# Tuning a minibinder against a HEAT repeat protein

The target is a HEAT repeat domain-containing protein from Armatimonadota, and the sequence used here may be just one domain of it. Its binding site combines a largely hydrophobic patch on the helices with neighboring loops that offer charged side chains and backbone hydrogen-bonding groups.

Target sequence: MNLPGLERAGGLLLILFGSRVWAKWRTARRERTALTTPLFDAVLLETVFVPRPQDGDDPDLLAEMRDTFRHLNRRAYAEEFWGLHTQLVALYEKLAEPQCATMRRALLRLLLVNDRWLQLVAAKACADLKMPEAVPLLRALLEPDTSPPADAADVRYRQELEQALATLTAPDANR

Starting minibinder, 64 residues: MSLFERIAAKLARVNRSLKAAGFSRATRREYLGMLFFQEARKAIRRGEKPDFTAEDVLREVFGE

Co-folded model of the target and the binder:
């Protein structure tokens, strides 16, 4: 309750809107520095989205995917980034098969990149696209080893990969 | 087992799974190279330091 709300009619409209707008602007200014922080190291996008001409990769599609990931690589867009798999699926459904193959290869590379944000978006997209070729990679990532005990982020990461694997290997995975 | 042998054994198991899934040799080599860097990072976190490269392990896995 920080609305001044008690001033004259002309000044009242300014103060009613200005108080709420000023409160939102003050909050936005304080949050702006934290919200521009990257989710992941952007250099990784340059390594994943390199077209492989020998595979027939579509360089324009890869550039579009890279630019989308780059645009969303801010804490301000963490929620949008977390839902990025739905946009990738929607794009995939509009593509012709040669471009579909380009996207599938890019998703498998994202799944293998050493970054949890990128791996999890890729895992969810692979599951939504029903990509059985992701199964051996998900199993490899989930293989137990002698690593130190997991922290909470590692637990979440493994749970999400396990969910993607379960989706892809369910008896009625085709619905 | 040495760190080299542990990583090579893991990547050999993954290679067999990828081959069964129909991935080409070139694709399997690329993916195993990416997995090597993840295994190497885990080893470093455990206080081990690989004194070998991804290529050393990949040559072992592919019998080169």

The target's patch includes Leu108, Leu112, Pro136, Leu137, Ala140 and Leu141. Around it lie Arg52, Arg109, Val113, Asn114 and a loop carrying Glu143 and Asp145. The binder meets this surface with two helices and the loop between them.

Every structure here is predicted, and every verdict on binding is computed from those structures rather than measured. Each step mutates the best design so far, called the reference, and is compared with it. Mutations always belong to the binder.

## The binder's loop and the edges of the site

The first step combines Phe23→Ile and Arg45→Asn, and predicted affinity rises. In the binder's loop, Phe23 lies against target Leu108 and Glu133, while the smaller Ile keeps only Glu133. Position 45, on helix 2, has no lasting contact in either form. Binder Ala21 now meets Glu133, and Val14 eases away from target Ala140. These changes offer no clear explanation for the gain. Both mutations carry forward into the new reference.

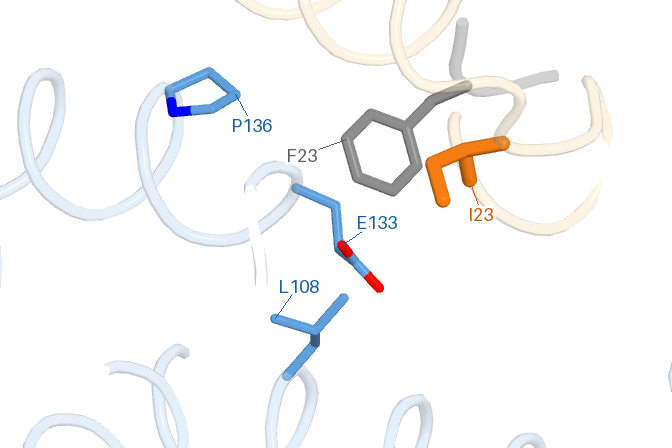
Phe23→Ile beside target Leu108, Glu133 and Pro136, with the old side chain gray, the new one orange and target residues blue. Dashes in these pictures mark polar contacts in a single prediction; a bond that most other predictions lack is treated as absent in the text.

Ala21→Arg with Arg46→Asn brings a large predicted loss. On helix 1, Arg21 leaves target Glu133 to rest on Pro132 and Pro136, hydrogen bonding to the Pro132 backbone. On helix 2, Asn46 forms a hydrogen bond to target Thr146 but gives up the arginine's salt bridge with Asp145. A neutral amide may be a poor substitute beside this acidic loop. The reference stays.

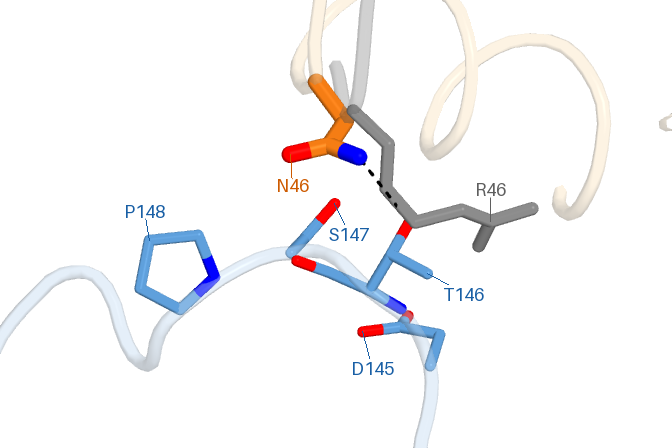
Arg46→Asn with target Asp145, Thr146, Ser147 and Pro148.

## Helix 1 and the hydrophobic patch

With Val14→Asp and Asn45→Gln, predicted affinity falls sharply. Val14 only grazes target Pro136, Leu137 and Ala140, whereas Asp puts a negative charge near target Glu143. Binder Lys10 also loses its packing on Ala140, and Gln45 remains out of contact. Repulsion between the carboxylates is a plausible cause, and the pair is dropped.

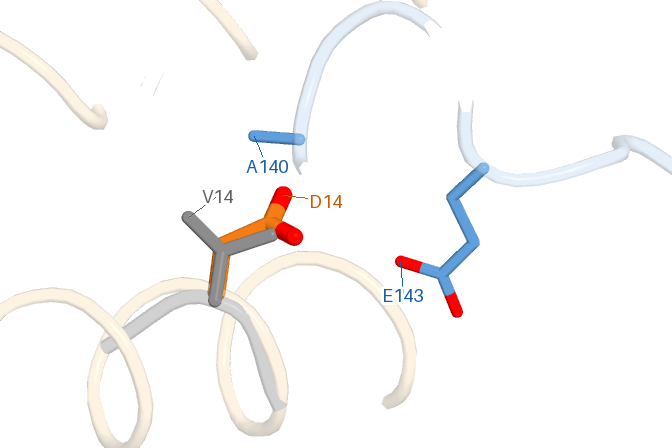
Val14→Asp near target Ala140 and Glu143, with the old binder laid onto the new pose.

Next come Leu18→Met and Lys42→Leu, which are predicted to diminish binding greatly. Met18 covers target Pro136 and Leu137 as Leu did. On helix 2, however, Lys42 rests against target Asp145, which Leu hardly reaches. Binder Gln38 also loses its hydrogen bond to the backbone of target Val113. Removing a positive charge beside the acidic loop seems the likelier problem, although the mutations are not separated. Neither is kept.

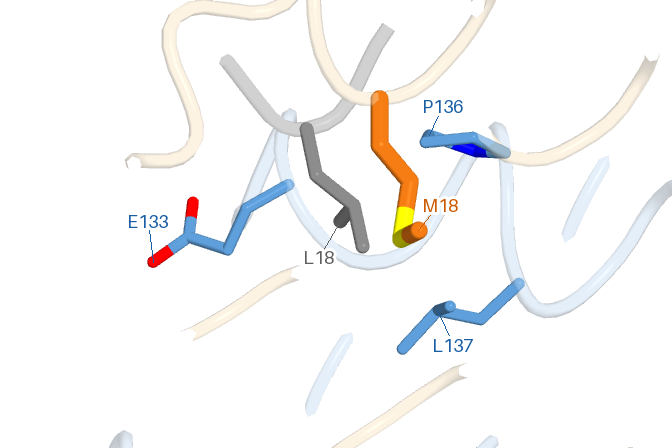
Leu18→Met with target Glu133, Pro136 and Leu137.

Val14→Leu paired with Ser24→His gives much lower predicted affinity. Leu14 packs properly against target Pro136, Leu137 and Ala140, while loop residue His24 loses the serine's faint contact with target Asp55. Elsewhere, binder Ala21 and Ile23 leave target Glu133, and Leu35 leaves Ala140. Better packing at one position may come at its neighbors' expense. The reference is unchanged.

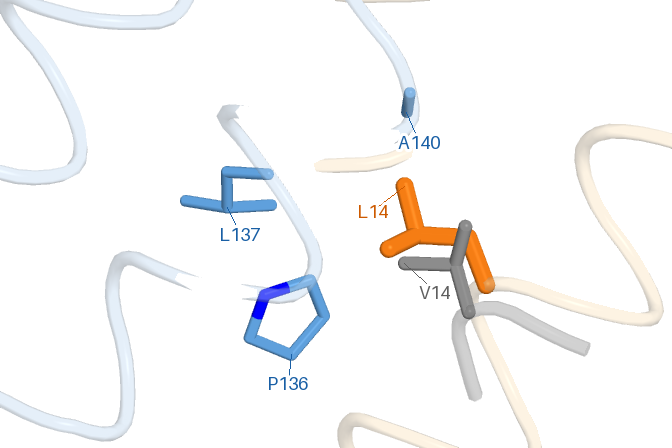
Val14→Leu against target Pro136, Leu137 and Ala140.

The step with Val14→Tyr and Met34→Ser produces a steep predicted loss. Tyr14 lies on target Ala140 and Glu143 and hydrogen bonds to the latter, while binder Lys10 loses its packing on both. On helix 2, Met34 spans target Arg109, Leu112 and Val113, but Ser reaches only Leu112. Shrinking that central, nonpolar side chain could outweigh anything the ring adds. Both mutations are discarded.

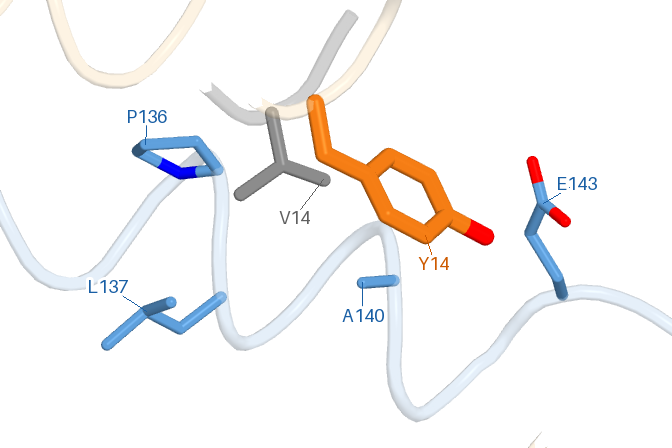
Val14→Tyr among target Pro136, Leu137, Ala140 and Glu143.

Predicted affinity is lower with Lys10→Ala and Ala21→Gly. Lys10 forms a salt bridge with target Glu143 and a hydrogen bond to the Ala140 backbone, and it packs on both residues. Ala does none of this. Gly21 loses target Glu133, and glycine also tends to loosen helices. Helix 1 thus gives up contacts at both positions, which probably explains the decline. The reference holds.

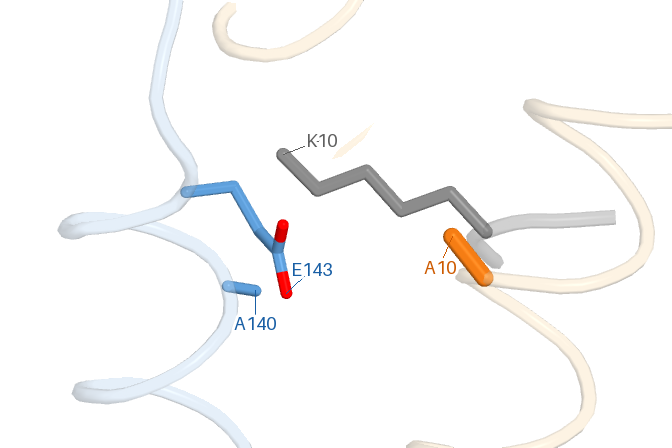
Lys10→Ala near target Ala140 and Glu143.

## The polar rim and the middle of the site

Ala26→Leu and Lys42→Thr together lead to a large predicted loss. Leu26, on helix 2, brushes target Gln54 just as Ala did, while the short Thr42 loses contact with target Asp145. Binder Glu30 also loses its salt bridge to target Arg109, and Gln38 its bond to the Val113 backbone. The damage appears to spread along helix 2, so the pair is set aside.

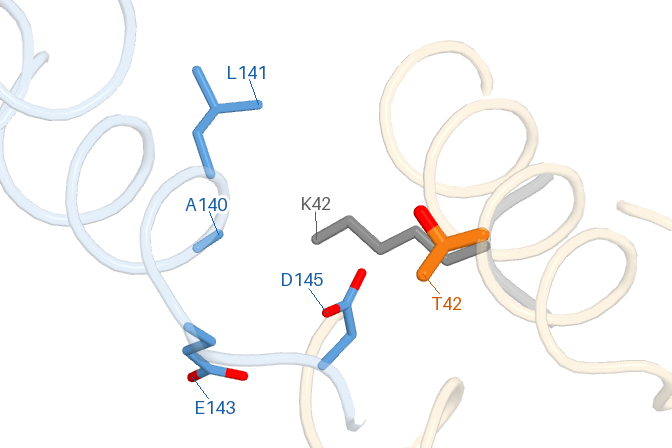
Lys42→Thr with target Ala140, Leu141, Glu143 and Asp145.

Arg13→Phe with Ala26→Thr is predicted to diminish binding. Arg13, on helix 1, forms a salt bridge with target Glu143, whereas Phe finds no steady partner. Thr26 settles against target Gln54, and new backbone hydrogen bonds appear elsewhere, but these apparently do not make up for the missing charge pair. Neither mutation carries forward.

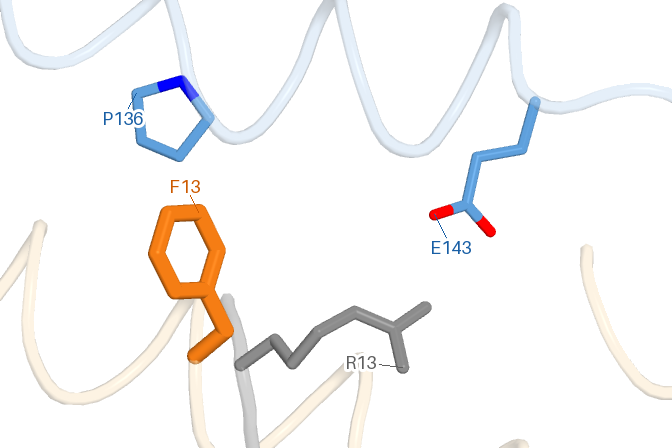
Arg13→Phe near target Pro136 and Glu143.

For Met34→Lys and Gln38→Glu, predicted affinity falls a long way. The variant cannot be placed on the target with confidence, so its contacts are unknown. In the reference, Met34 covers target Arg109, Leu112 and Val113, and Gln38 hydrogen bonds to the backbones of the last two. Lys would bring positive charge near Arg109, and a charged Glu cannot donate hydrogen bonds as an amide does. Either could matter, and the reference remains.

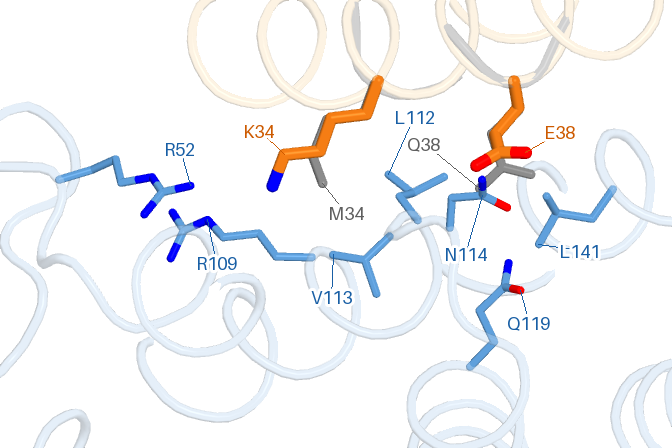
Gln38→Glu and Met34→Lys laid onto the earlier design's pose, near target Arg109, Leu112, Val113 and Asn114.

Ala21→Tyr combined with Ile23→Ser leaves predicted affinity essentially unchanged. Tyr21 extends the alanine's contact with target Glu133 to Pro132 and Pro136, while Ser23 loses Glu133. The effects may cancel, or this edge may contribute little. The reference is retained.

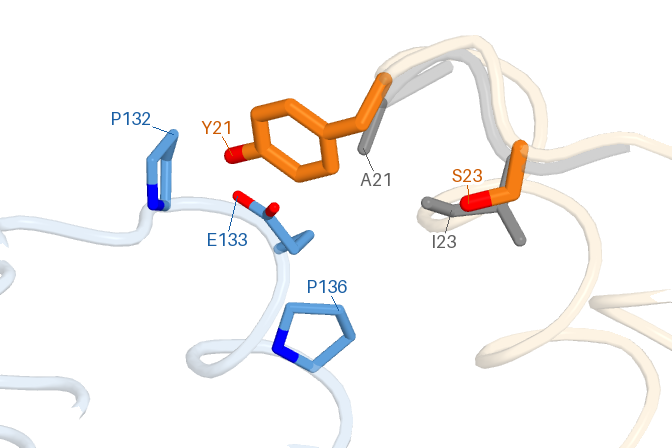
Ala21→Tyr and Ile23→Ser beside target Pro132, Glu133 and Pro136.

Val14→Trp with Lys42→Leu yields far lower predicted affinity. The binder shifts, and Trp14 sits among target Leu112, Leu137, Ala140 and Leu141. Leu42 leaves target Asp145 and only skims Asn114, while binder Lys10 loses its hold on Ala140. Lys42→Leu is shared with an earlier large loss, which casts suspicion on it, though the bulky ring may also contribute to the shift. The pair is not kept.

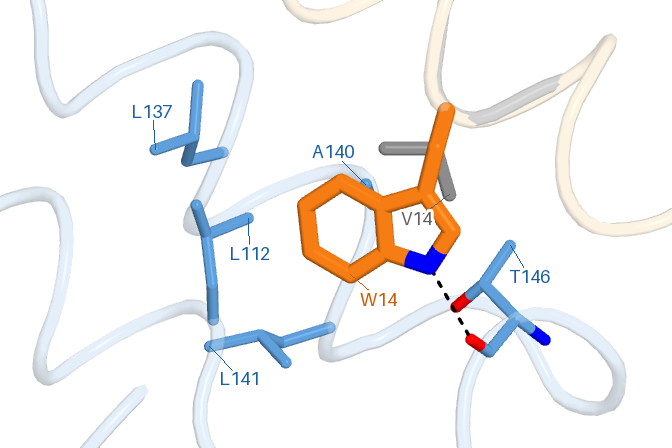
Val14→Trp among target Leu112, Leu137, Ala140 and Leu141, with the old binder laid onto the new pose.

A large predicted loss follows Glu30→Asp and Lys42→Gln. Asp30, on helix 2, preserves the salt bridges with target Arg52 and Arg109 and no longer sits close to the like charge of target Asp55. Gln42 loses contact with target Asp145. Since the acid keeps its partners, the contacts point more toward the missing lysine. The reference stands.

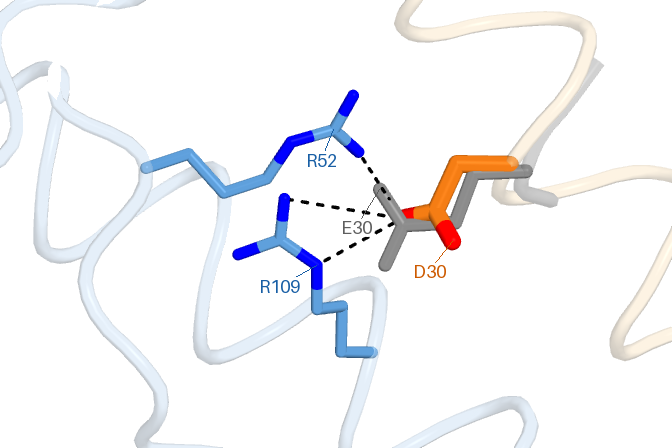
Glu30→Asp with target Arg52 and Arg109.

## The loops around Asn114 and Asp145

Val14→Trp and Gln38→His are predicted to boost binding. This time Trp14 lies on target Ala140 and Glu143 and hydrogen bonds to Glu143, taking over packing from binder Lys10. His38 keeps the backbone bonds to target Leu112 and Val113 and adds packing on Asn114 and Leu141. Binder Tyr31 and Leu35 also gain target Leu137 and Leu141, respectively.

Both rings seem to add coverage while donating hydrogen bonds. Trp14 also appears in a large loss, however, and His38 is never tested without it, so credit belongs to the pair. This design becomes the reference.

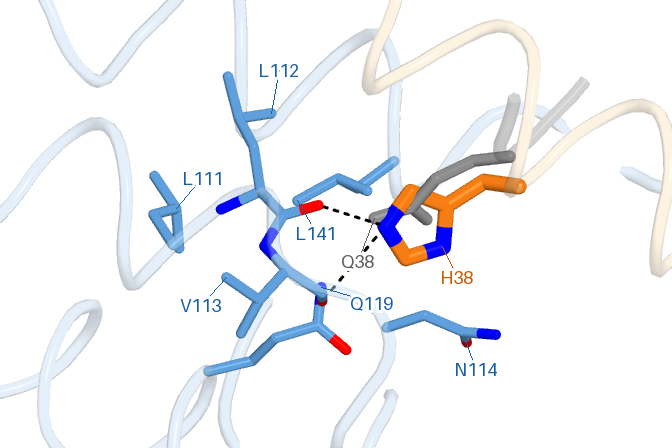
Gln38→His with target Leu112, Val113, Asn114 and Leu141.

After His38→Tyr and Arg46→Val, predicted affinity falls. Tyr38 retains the backbone bonds and the contact with target Leu141, trades Asn114 for Leu112 packing, and hydrogen bonds to Gln119. Val46 loses the salt bridge with target Asp145 and scarcely reaches Thr146 and Ser147. As with Asn46, the lost charge pair is a reasonable suspect. Neither mutation is adopted.

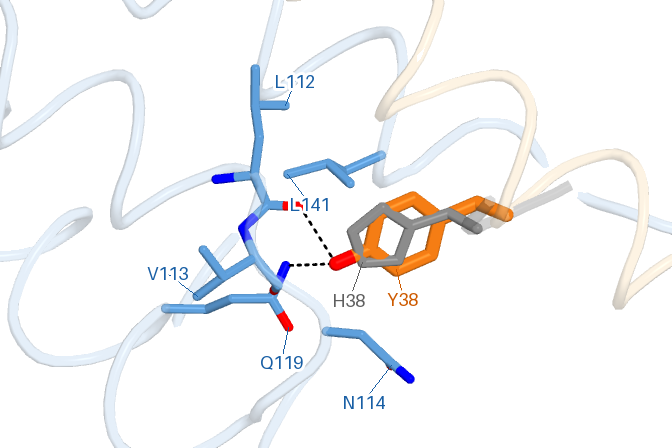
His38→Tyr with target Leu112, Val113, Asn114, Gln119 and Leu141.

Leu18→Asp with Lys42→Arg results in a heavy predicted loss. Arg42 stays against target Asp145 and adds hydrogen bonds to the Ala140 and Leu141 backbones. Asp18 abandons target Pro136 and Leu137, and binder Trp14 moves from Ala140 and Glu143 to Pro136. A carboxylate facing the hydrophobic patch probably unsettles helix 1, so this step says little about Arg42 itself. The reference stays.

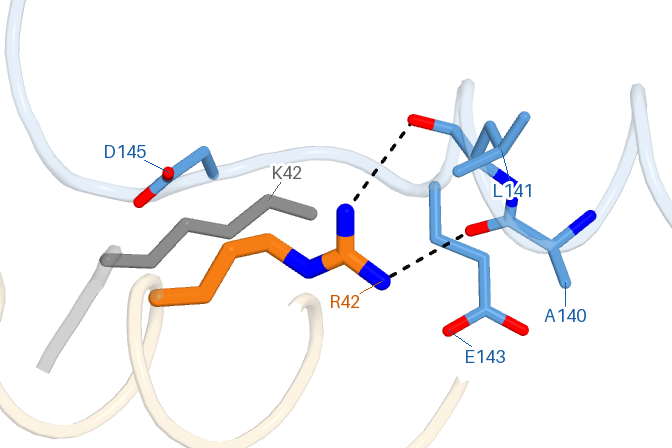
Lys42→Arg with target Ala140, Leu141, Glu143 and Asp145.

## What this target wants

The best design carries Val14→Trp, Phe23→Ile, Gln38→His and Arg45→Asn. Its predicted affinity is much higher than that of the starting binder, and its interface is modelled with confidence.

Final sequence: MSLFERIAAKLARWNRSLKAAGISRATRREYLGMLFFHEARKAINRGEKPDFTAEDVLREVFGE

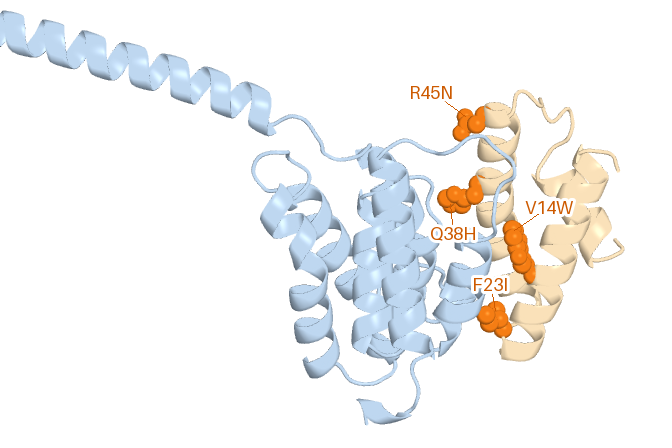
The final complex, with the target pale blue, the binder pale orange and side chains that differ from the start as orange spheres.

The predictions favor a hydrophobic center. Binder Leu18 covers target Pro136 and Leu137, while Tyr31, Met34 and Leu35 cover Leu112 and its neighbors. They also favor the pairing of binder Trp14 and His38, rings that pack while hydrogen bonding to target Glu143 and to the backbone of Leu112 and Val113, respectively.

Around that center, the predictions favor complementary charge. Binder Glu30 faces target Arg52 and Arg109, Arg13 pairs with target Glu143, and Lys42 and Arg46 flank target Asp145. Every variant that replaces Lys42 is predicted to bind far more weakly, even the one with Arg, though each carries a second mutation.

Because the mutations come in pairs, the cautions are also inferences. The predictions argue against acids at binder positions 14, 18 and 38, a small polar or charged residue at 34, and removal of the positive charges facing the target's acidic loop. Extra contacts at one position are worth pursuing when the rest of the interface stays in place.